# Side-chain substitutions in a nanobody against a globin

Target globin: MQEPNAKTPFEWIGGEPVIRSMVDRFYDLMDLEPGYAALRAAHGSSLDKARDHLFWFLCGWMGGPDYFVERFGHPRLRARHMPFKIGILERDQWLACMDQSMGDTGIDPVLRERLKTSFFQTADWMRNVGA

Starting nanobody (VHH), numbered sequentially along the chain: QGQLVESGGGLVQPGGSLRLSCADAGSDGKIIGIGWYRQAPGKERELVARIDLGIFIYYADFVKGRFTISRDNAKSTLYLQMNSLKPEDTAMYYCAKKLLYSDGGTELYWGQGTRVTVSA

Predicted starting complex, target first:
Amino acid sequence: MQEPNAKTPFEWIGGEPVIRSMVDRFYDLMDLEPGYAALRAAHGSSLDKARDHLFWFLCGWMGGPDYFVERFGHPRLRARHMPFKIGILERDQWLACMDQSMGDTGIDPVLRERLKTSFFQTADWMRNVGA
Amino acid sequence: QGQLVESGGGLVQPGGSLRLSCADAGSDGKIIGIGWYRQAPGKERELVARIDLGIFIYYADFVKGRFTISRDNAKSTLYLQMNSLKPEDTAMYYCAKKLLYSDGGTELYWGQGTRVTVSA
Repeated sequence: MQEPNAKTPFEWIGGEPVIRSMVDRFYDLMDLEPGYAALRAAHGSSLDKARDHLFWFLCGWMGGPDYFVERFGHPRLRARHMPFKIGILERDQWLACMDQSMGDTGIDPVLRERLKTSFFQTADWMRNVGA
Repeated sequence: QGQLVESGGGLVQPGGSLRLSCADAGSDGKIIGIGWYRQAPGKERELVARIDLGIFIYYADFVKGRFTISRDNAKSTLYLQMNSLKPEDTAMYYCAKKLLYSDGGTELYWGQGTRVTVSA
């Protein structure tokens, strides 16, 4: 039998405040940790726009508000907050950095493991169509 | 990208069952959410059940275990099994999908709806 009222990923993670915290930690780690140097190098000198873009994207991606659509419109926008133009090394660093951020911000361990799968599937799909 | 076509609605007595189907003619992006919504006369459209990221299943509180969402990926068809139907379940039922595109954009697509009427 299954949960009688399973939450959306957005609700399960804790909504906007938790997603914001996770995104901020993700980019802090990218600036601070030598293990993410290739990923950091794929970004510009400031991460401020990337922080906002990823936050907006993840809210909608997890089943919450579609802020990315509200800000950039439907599929006509070519600039992406996800690093669509990165190689396998940068993708792997992205996934590892996001996993570390989920741990550091206290994401429910069950949700964290499921999101790791979802992040990989999305990143893999985007690399195959975008790179 | 293809159309969503709902079917399976109809008139049913309280306590009865219906199975709604939503045929998806094809998608030109990655489906990241797909589910059922309903709209009763004079009310706002509300989420009934949804599958997010292929693995997260949500049901609205009013469902109370009476409905089951499922998807047959081979047939590109989404289902809603509705049991123990009540008069307050009377509504137009819509399926919807959210697609992710390679530029990071998303789009929400709706079917035309199928009517469910629950009355004695």

Every structure and outcome here is a computed prediction, with no binding measurements behind it.

## 1. R50->W

Following R50->W, predicted binding to the target is greatly reduced. In CDR2 of the binder, R50 only grazes target T8 and G63. A rigid indole may not fit where the flexible arginine does, but the variant has no reliable bound structure to check this against. The starting design remains the incumbent.

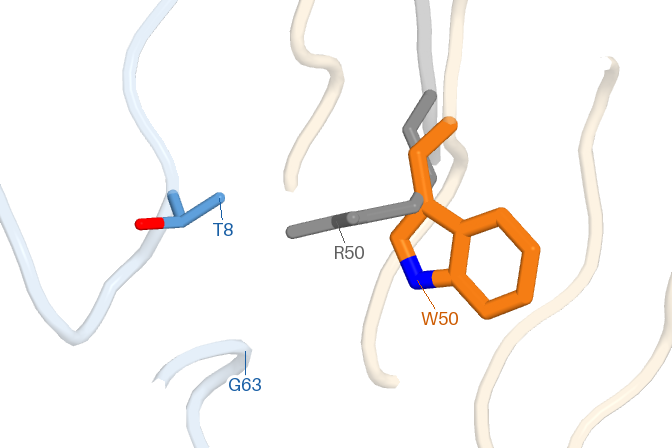
R50->W, with the old side chain in gray, the new one in orange, and target T8 and G63 in blue. The close-ups each come from a single predicted structure, whose polar contacts are dashed; the text follows the consensus of the predictions, so the two can differ.

## 2. E107->Y

After E107->Y, the binder is predicted to bind about as before. The CDR3 glutamate rests against target H74 and hydrogen-bonds to it. Tyrosine gives up the bond but lies against both H74 and P75, apparently an even trade. The incumbent stands.

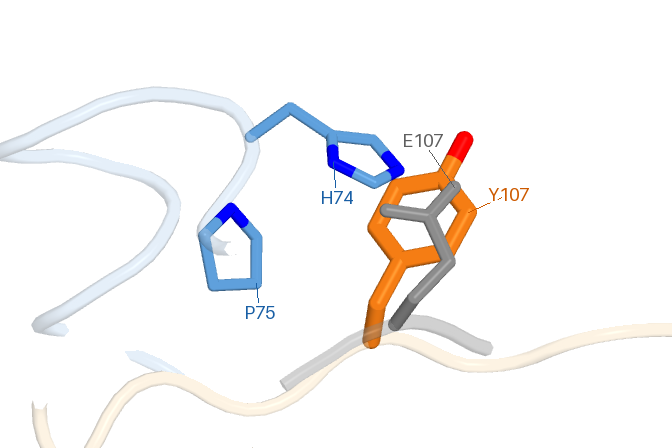
E107->Y beside target H74 and P75.

## 3. F56->W + D103->G

The predicted outcome of F56->W + D103->G is a large loss of binding. In CDR2, F56 nestles among target P9, W12, L111, R114 and L115, while D103 in CDR3 only skims the target from P75 to A79. The variant cannot be placed with confidence. Tryptophan may overfill a mostly nonpolar pocket, or glycine may loosen CDR3; neither is kept.

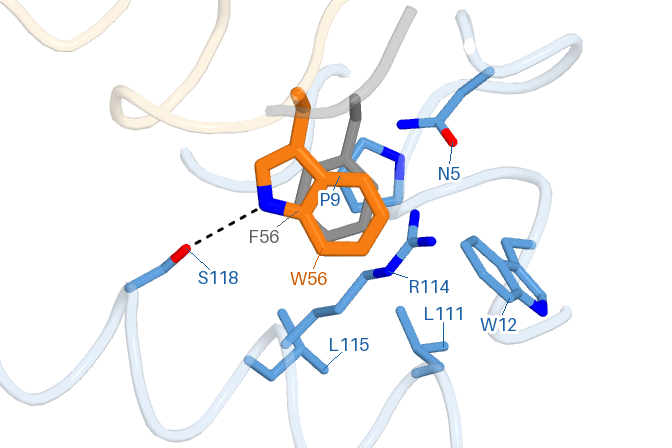
F56->W among target P9, W12, L111, R114 and L115.

## 4. I57->L

The binder bearing I57->L is predicted to perform like the incumbent. In CDR2, I57 has no lasting target contact, whereas L57 forms a backbone-to-backbone hydrogen bond with target N5. Elsewhere, binder D103 gains a salt bridge to target R78 and binder E107 meets target P75, but binder K98 loses its salt bridge to target D66. These shifts may cancel, and isoleucine stays.

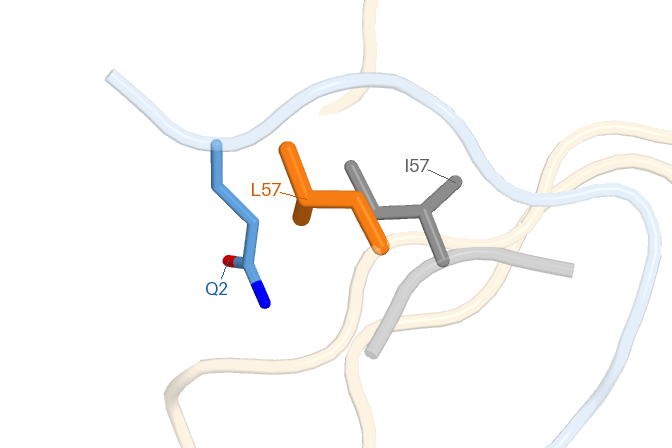
I57->L with target Q2.

## 5. R50->L + E107->T

The R50->L + E107->T variant is modelled as a worse binder than the incumbent. Neither new side chain holds on to the target, so the hydrogen bond and packing with target H74 disappear. Binder L100 also leaves target W125, although binder D103 gains a salt bridge to target R78. The loss cannot be assigned to either substitution alone, and both are dropped.

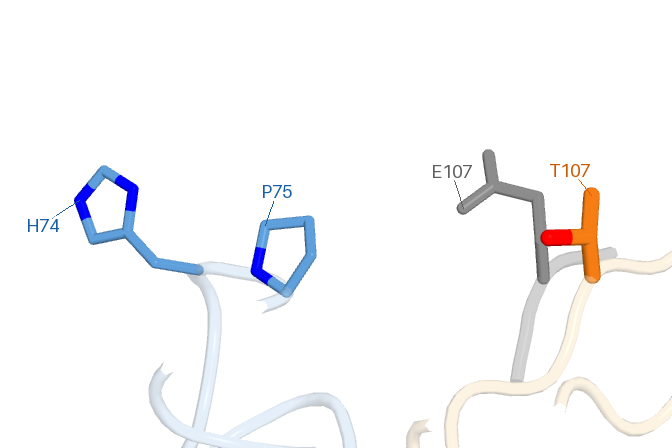
E107->T near target H74 and P75.

## 6. K30->I

The K30->I substitution compromises predicted affinity. The long CDR1 lysine lies against T122 and W125 on a target helix, while isoleucine touches only W125. A shorter side chain that branches close to the backbone may be unable to span both. The incumbent keeps its lysine.

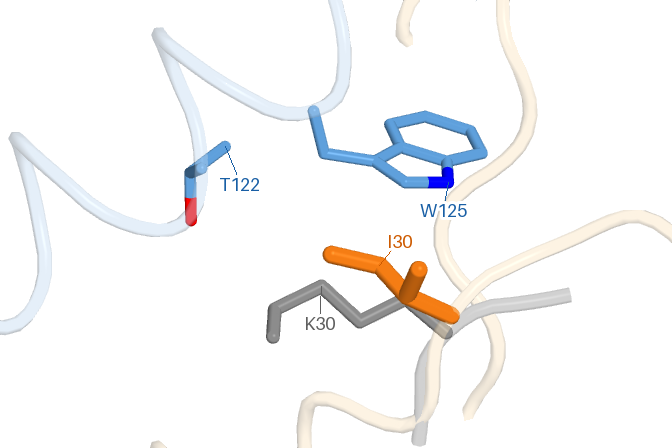
K30->I beside target T122 and W125.

## 7. D52->Y

Following D52->Y, predicted binding is enhanced. The CDR2 aspartate contacts only target P9. Tyrosine keeps that contact, extends across target W61, M62 and G63, and hydrogen-bonds to the backbone of G60, W61 and G63. Its ring probably covers surface that aspartate cannot reach, while its hydroxyl suits the exposed main chain. This design becomes the incumbent.

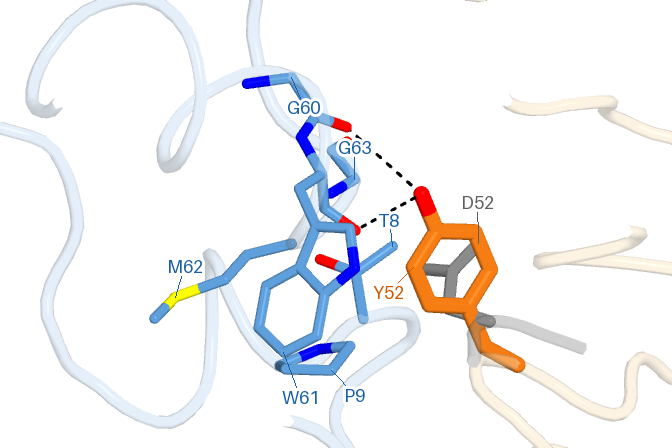
D52->Y with target P9, G60, W61, M62 and G63.

## 8. G29->I + E107->S

After G29->I + E107->S, the binder is expected to bind much as before. In the incumbent, G29 of CDR1 just brushes target W125, and E107 now only brushes target H74. Neither replacement makes a stable contact, so there may be little to lose. Binder Y59 gains a backbone hydrogen bond to target N5, while binder I32 parts from target W61. The pair is not retained.

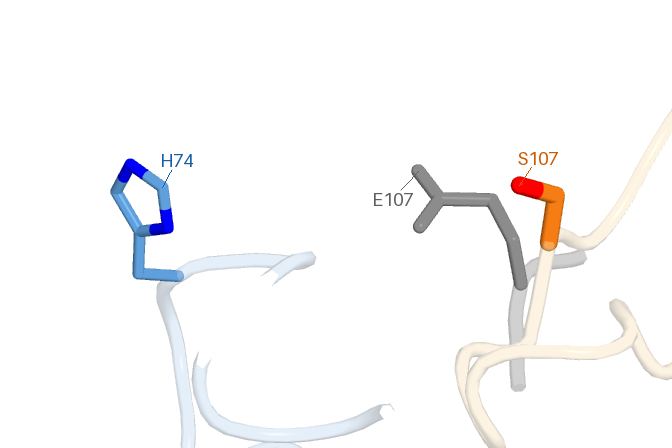
E107->S near target H74.

## 9. Y101->H

The computed outcome of Y101->H is no real change in binding. The CDR3 tyrosine makes only glancing contact with target W125 and M126. The smaller histidine settles against target P75, and binder Y59 again gains its backbone bond to target N5. These additions bring no evident benefit, and tyrosine stays.

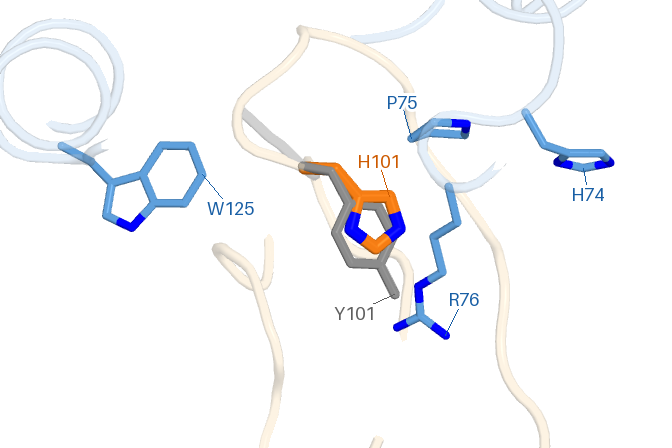
Y101->H with target H74, P75, R76 and W125.

## 10. Y58->L

The binder bearing Y58->L is predicted to fall far short of the incumbent. In CDR2, Y58 lies along N5, A6 and K7 of the target's N-terminal loop, whereas leucine reaches only K7. A broad, flat ring probably supports this stretch better than a short, branched chain does. The substitution is discarded.

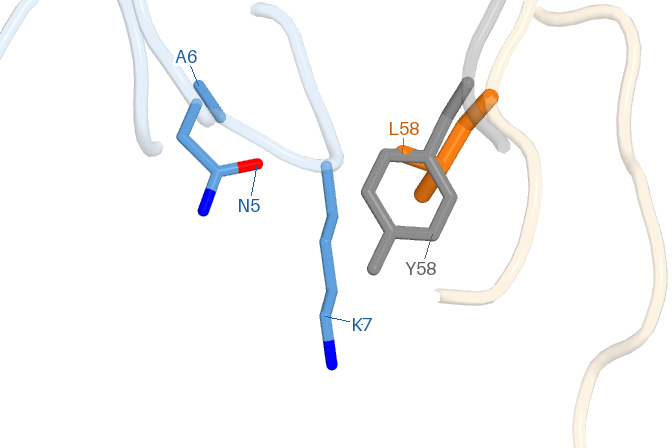
Y58->L alongside target N5, A6 and K7.

## 11. L100->W

The L100->W variant is modelled as a much worse binder than the incumbent. In CDR3, L100 sits against the hydrophobic target residues F57, W125 and M126. Tryptophan keeps these and adds target W61 and T122, while binder S102 meets target W125. The contacts alone do not explain the loss, though the larger ring may strain the fit. Leucine is retained.

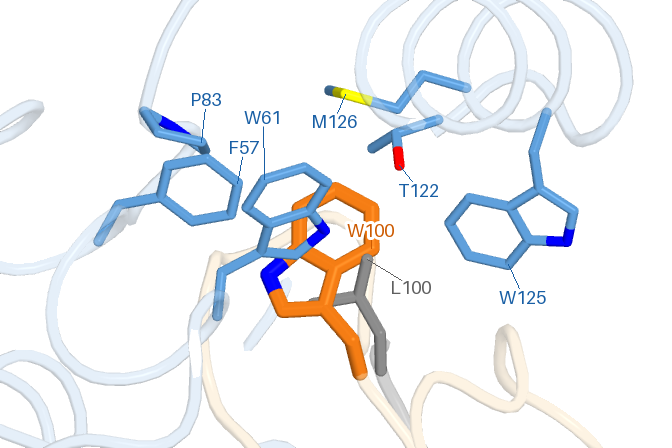
L100->W among target F57, W61, T122, W125 and M126.

## 12. Y58->R + T106->L

The Y58->R + T106->L pair severely compromises predicted affinity. Arginine exchanges the packing along target N5, A6 and K7 for a salt bridge with target E11. In CDR3, leucine replaces threonine's hydrogen bond to target D66 with packing against G60 and D66, putting a nonpolar group beside a charge. Design 10 suggests that losing Y58 matters, but either substitution could contribute. Neither is carried forward.

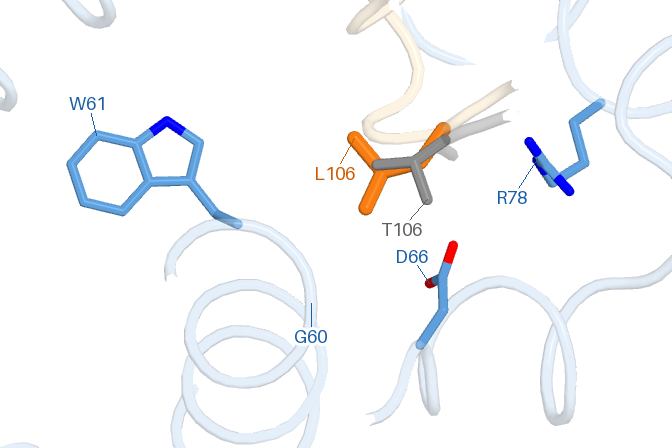
T106->L with target G60, W61, D66 and R78.

## 13. L53->I

Following L53->I, predicted binding is reduced. This CDR2 position keeps its contacts with target W61 and S118, adding target P9 and a backbone hydrogen bond to S118. Binder K30 also reaches target Q121. However, binder Y52, while gaining target T8, loses its packing on W61 and its bonds to the G60 and W61 backbone. Moving the branch point seems to displace the neighbouring tyrosine, and leucine stays.

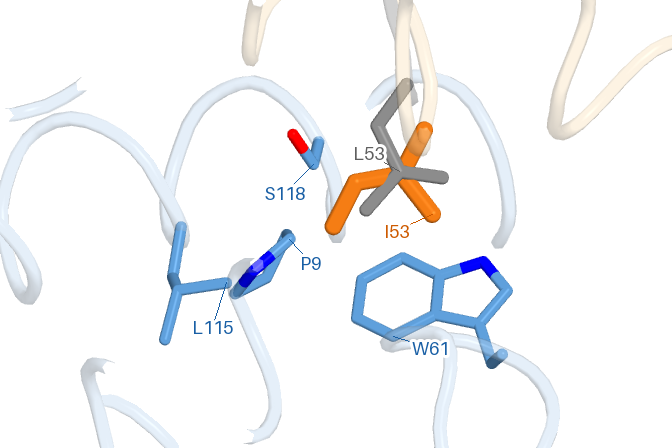
L53->I among target P9, W61, L115 and S118.

## 14. K30->L + I55->V

After K30->L + I55->V, the binder is predicted to bind more tightly. The incumbent's K30 touches only target W125, whereas leucine spans T122 and W125, perhaps because it branches farther out than the isoleucine of design 6. In CDR2, the smaller valine stays against target R114 and adds a backbone hydrogen bond to it. Binder L53 gains a backbone bond to target S118, and binder E107 a salt bridge to target R76. The two contributions cannot be separated, and both substitutions enter the incumbent.

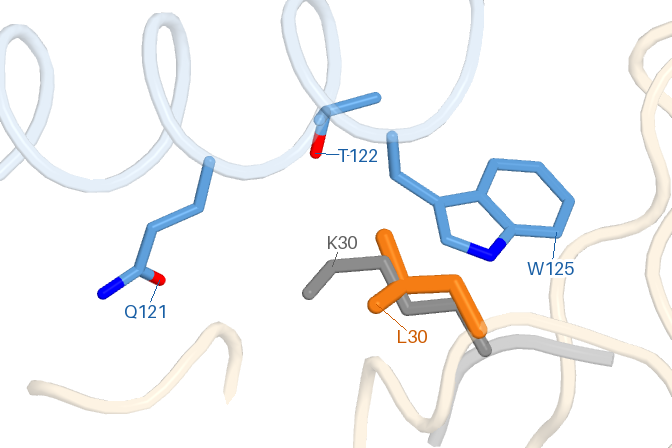
K30->L beside target Q121, T122 and W125.

## 15. G29->I + K98->R

The predicted outcome of G29->I + K98->R is a large loss of binding. Binder position 29 still only grazes target W125. In CDR3, lysine's hydrogen bond to the backbone of target G60 vanishes, and arginine finds no lasting partner. Binder L100 loses target M126, although binder T106 gains a backbone bond to target D66. Because G29->I is tolerated in the pair of design 8, arginine's bulkier tip is the likelier cause, though it is not tested alone. The incumbent stands.

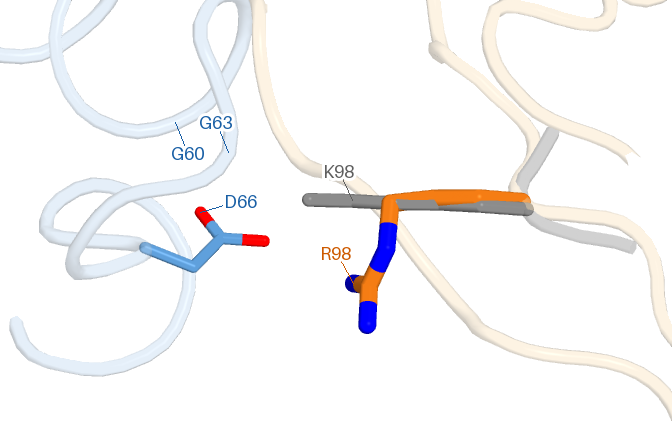
K98->R near target G60, G63 and D66.

## 16. L30->T + G105->L

The binder bearing L30->T + G105->L is predicted to underperform the incumbent. Threonine touches and hydrogen-bonds to target W125 but gives up T122. In CDR3, G105 hardly meets the target, while leucine contacts its F68, V69, F72, G73 and R78. Meanwhile, binder L100 and Y101 lose target M126 and P75, respectively, and binder E107 loses its salt bridge to target R76. Shorter reach at position 30 or a shifted CDR3 could be responsible, and neither substitution is kept.

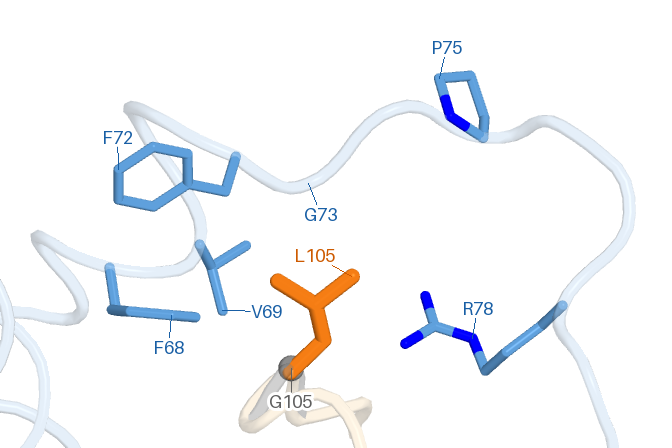
G105->L with target F68, V69, F72, G73 and R78.

## The resulting design and what the target favors

The best design carries K30->L + D52->Y + I55->V. It is predicted to bind far better than the start, and its interface is modelled with confidence.

Final sequence: QGQLVESGGGLVQPGGSLRLSCADAGSDGLIIGIGWYRQAPGKERELVARIYLGVFIYYADFVKGRFTISRDNAKSTLYLQMNSLKPEDTAMYYCAKKLLYSDGGTELYWGQGTRVTVSA

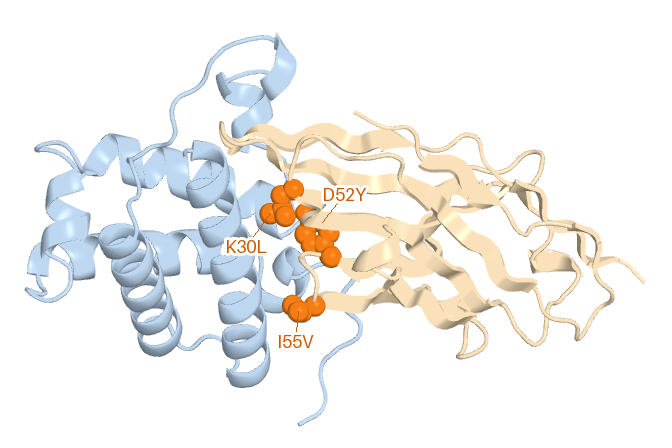
The final complex, with the target in pale blue, the binder in pale orange, and side chains that differ from the start as orange spheres.

The predictions favor an aromatic CDR2. Binder Y52, the only gain traced to a single substitution, combines packing with hydrogen bonds to the target backbone at G60, W61 and G63. Binder Y58 lines the target's N-terminal loop, and binder F56 fills the pocket around target W12, L111 and L115. Among these rings, leucine is preferred to isoleucine at position 53, and valine at 55 is compatible with target R114.

Around target T122, W125 and M126, the favored design places medium-sized nonpolar side chains, binder L30 and L100. It also keeps polar links from binder K98 to target G60 and from binder T106 to target D66. Binder positions 57, 101 and 107 tolerate some change without gain.

The predictions argue against tryptophan at binder positions 50 and 100, isoleucine at 30, and removing the ring at 58. Tryptophan at 56 and arginine at 98 are also suspect, though seen only in pairs. Extra contacts are not enough: the favored substitutions add them while leaving the neighbouring interactions intact.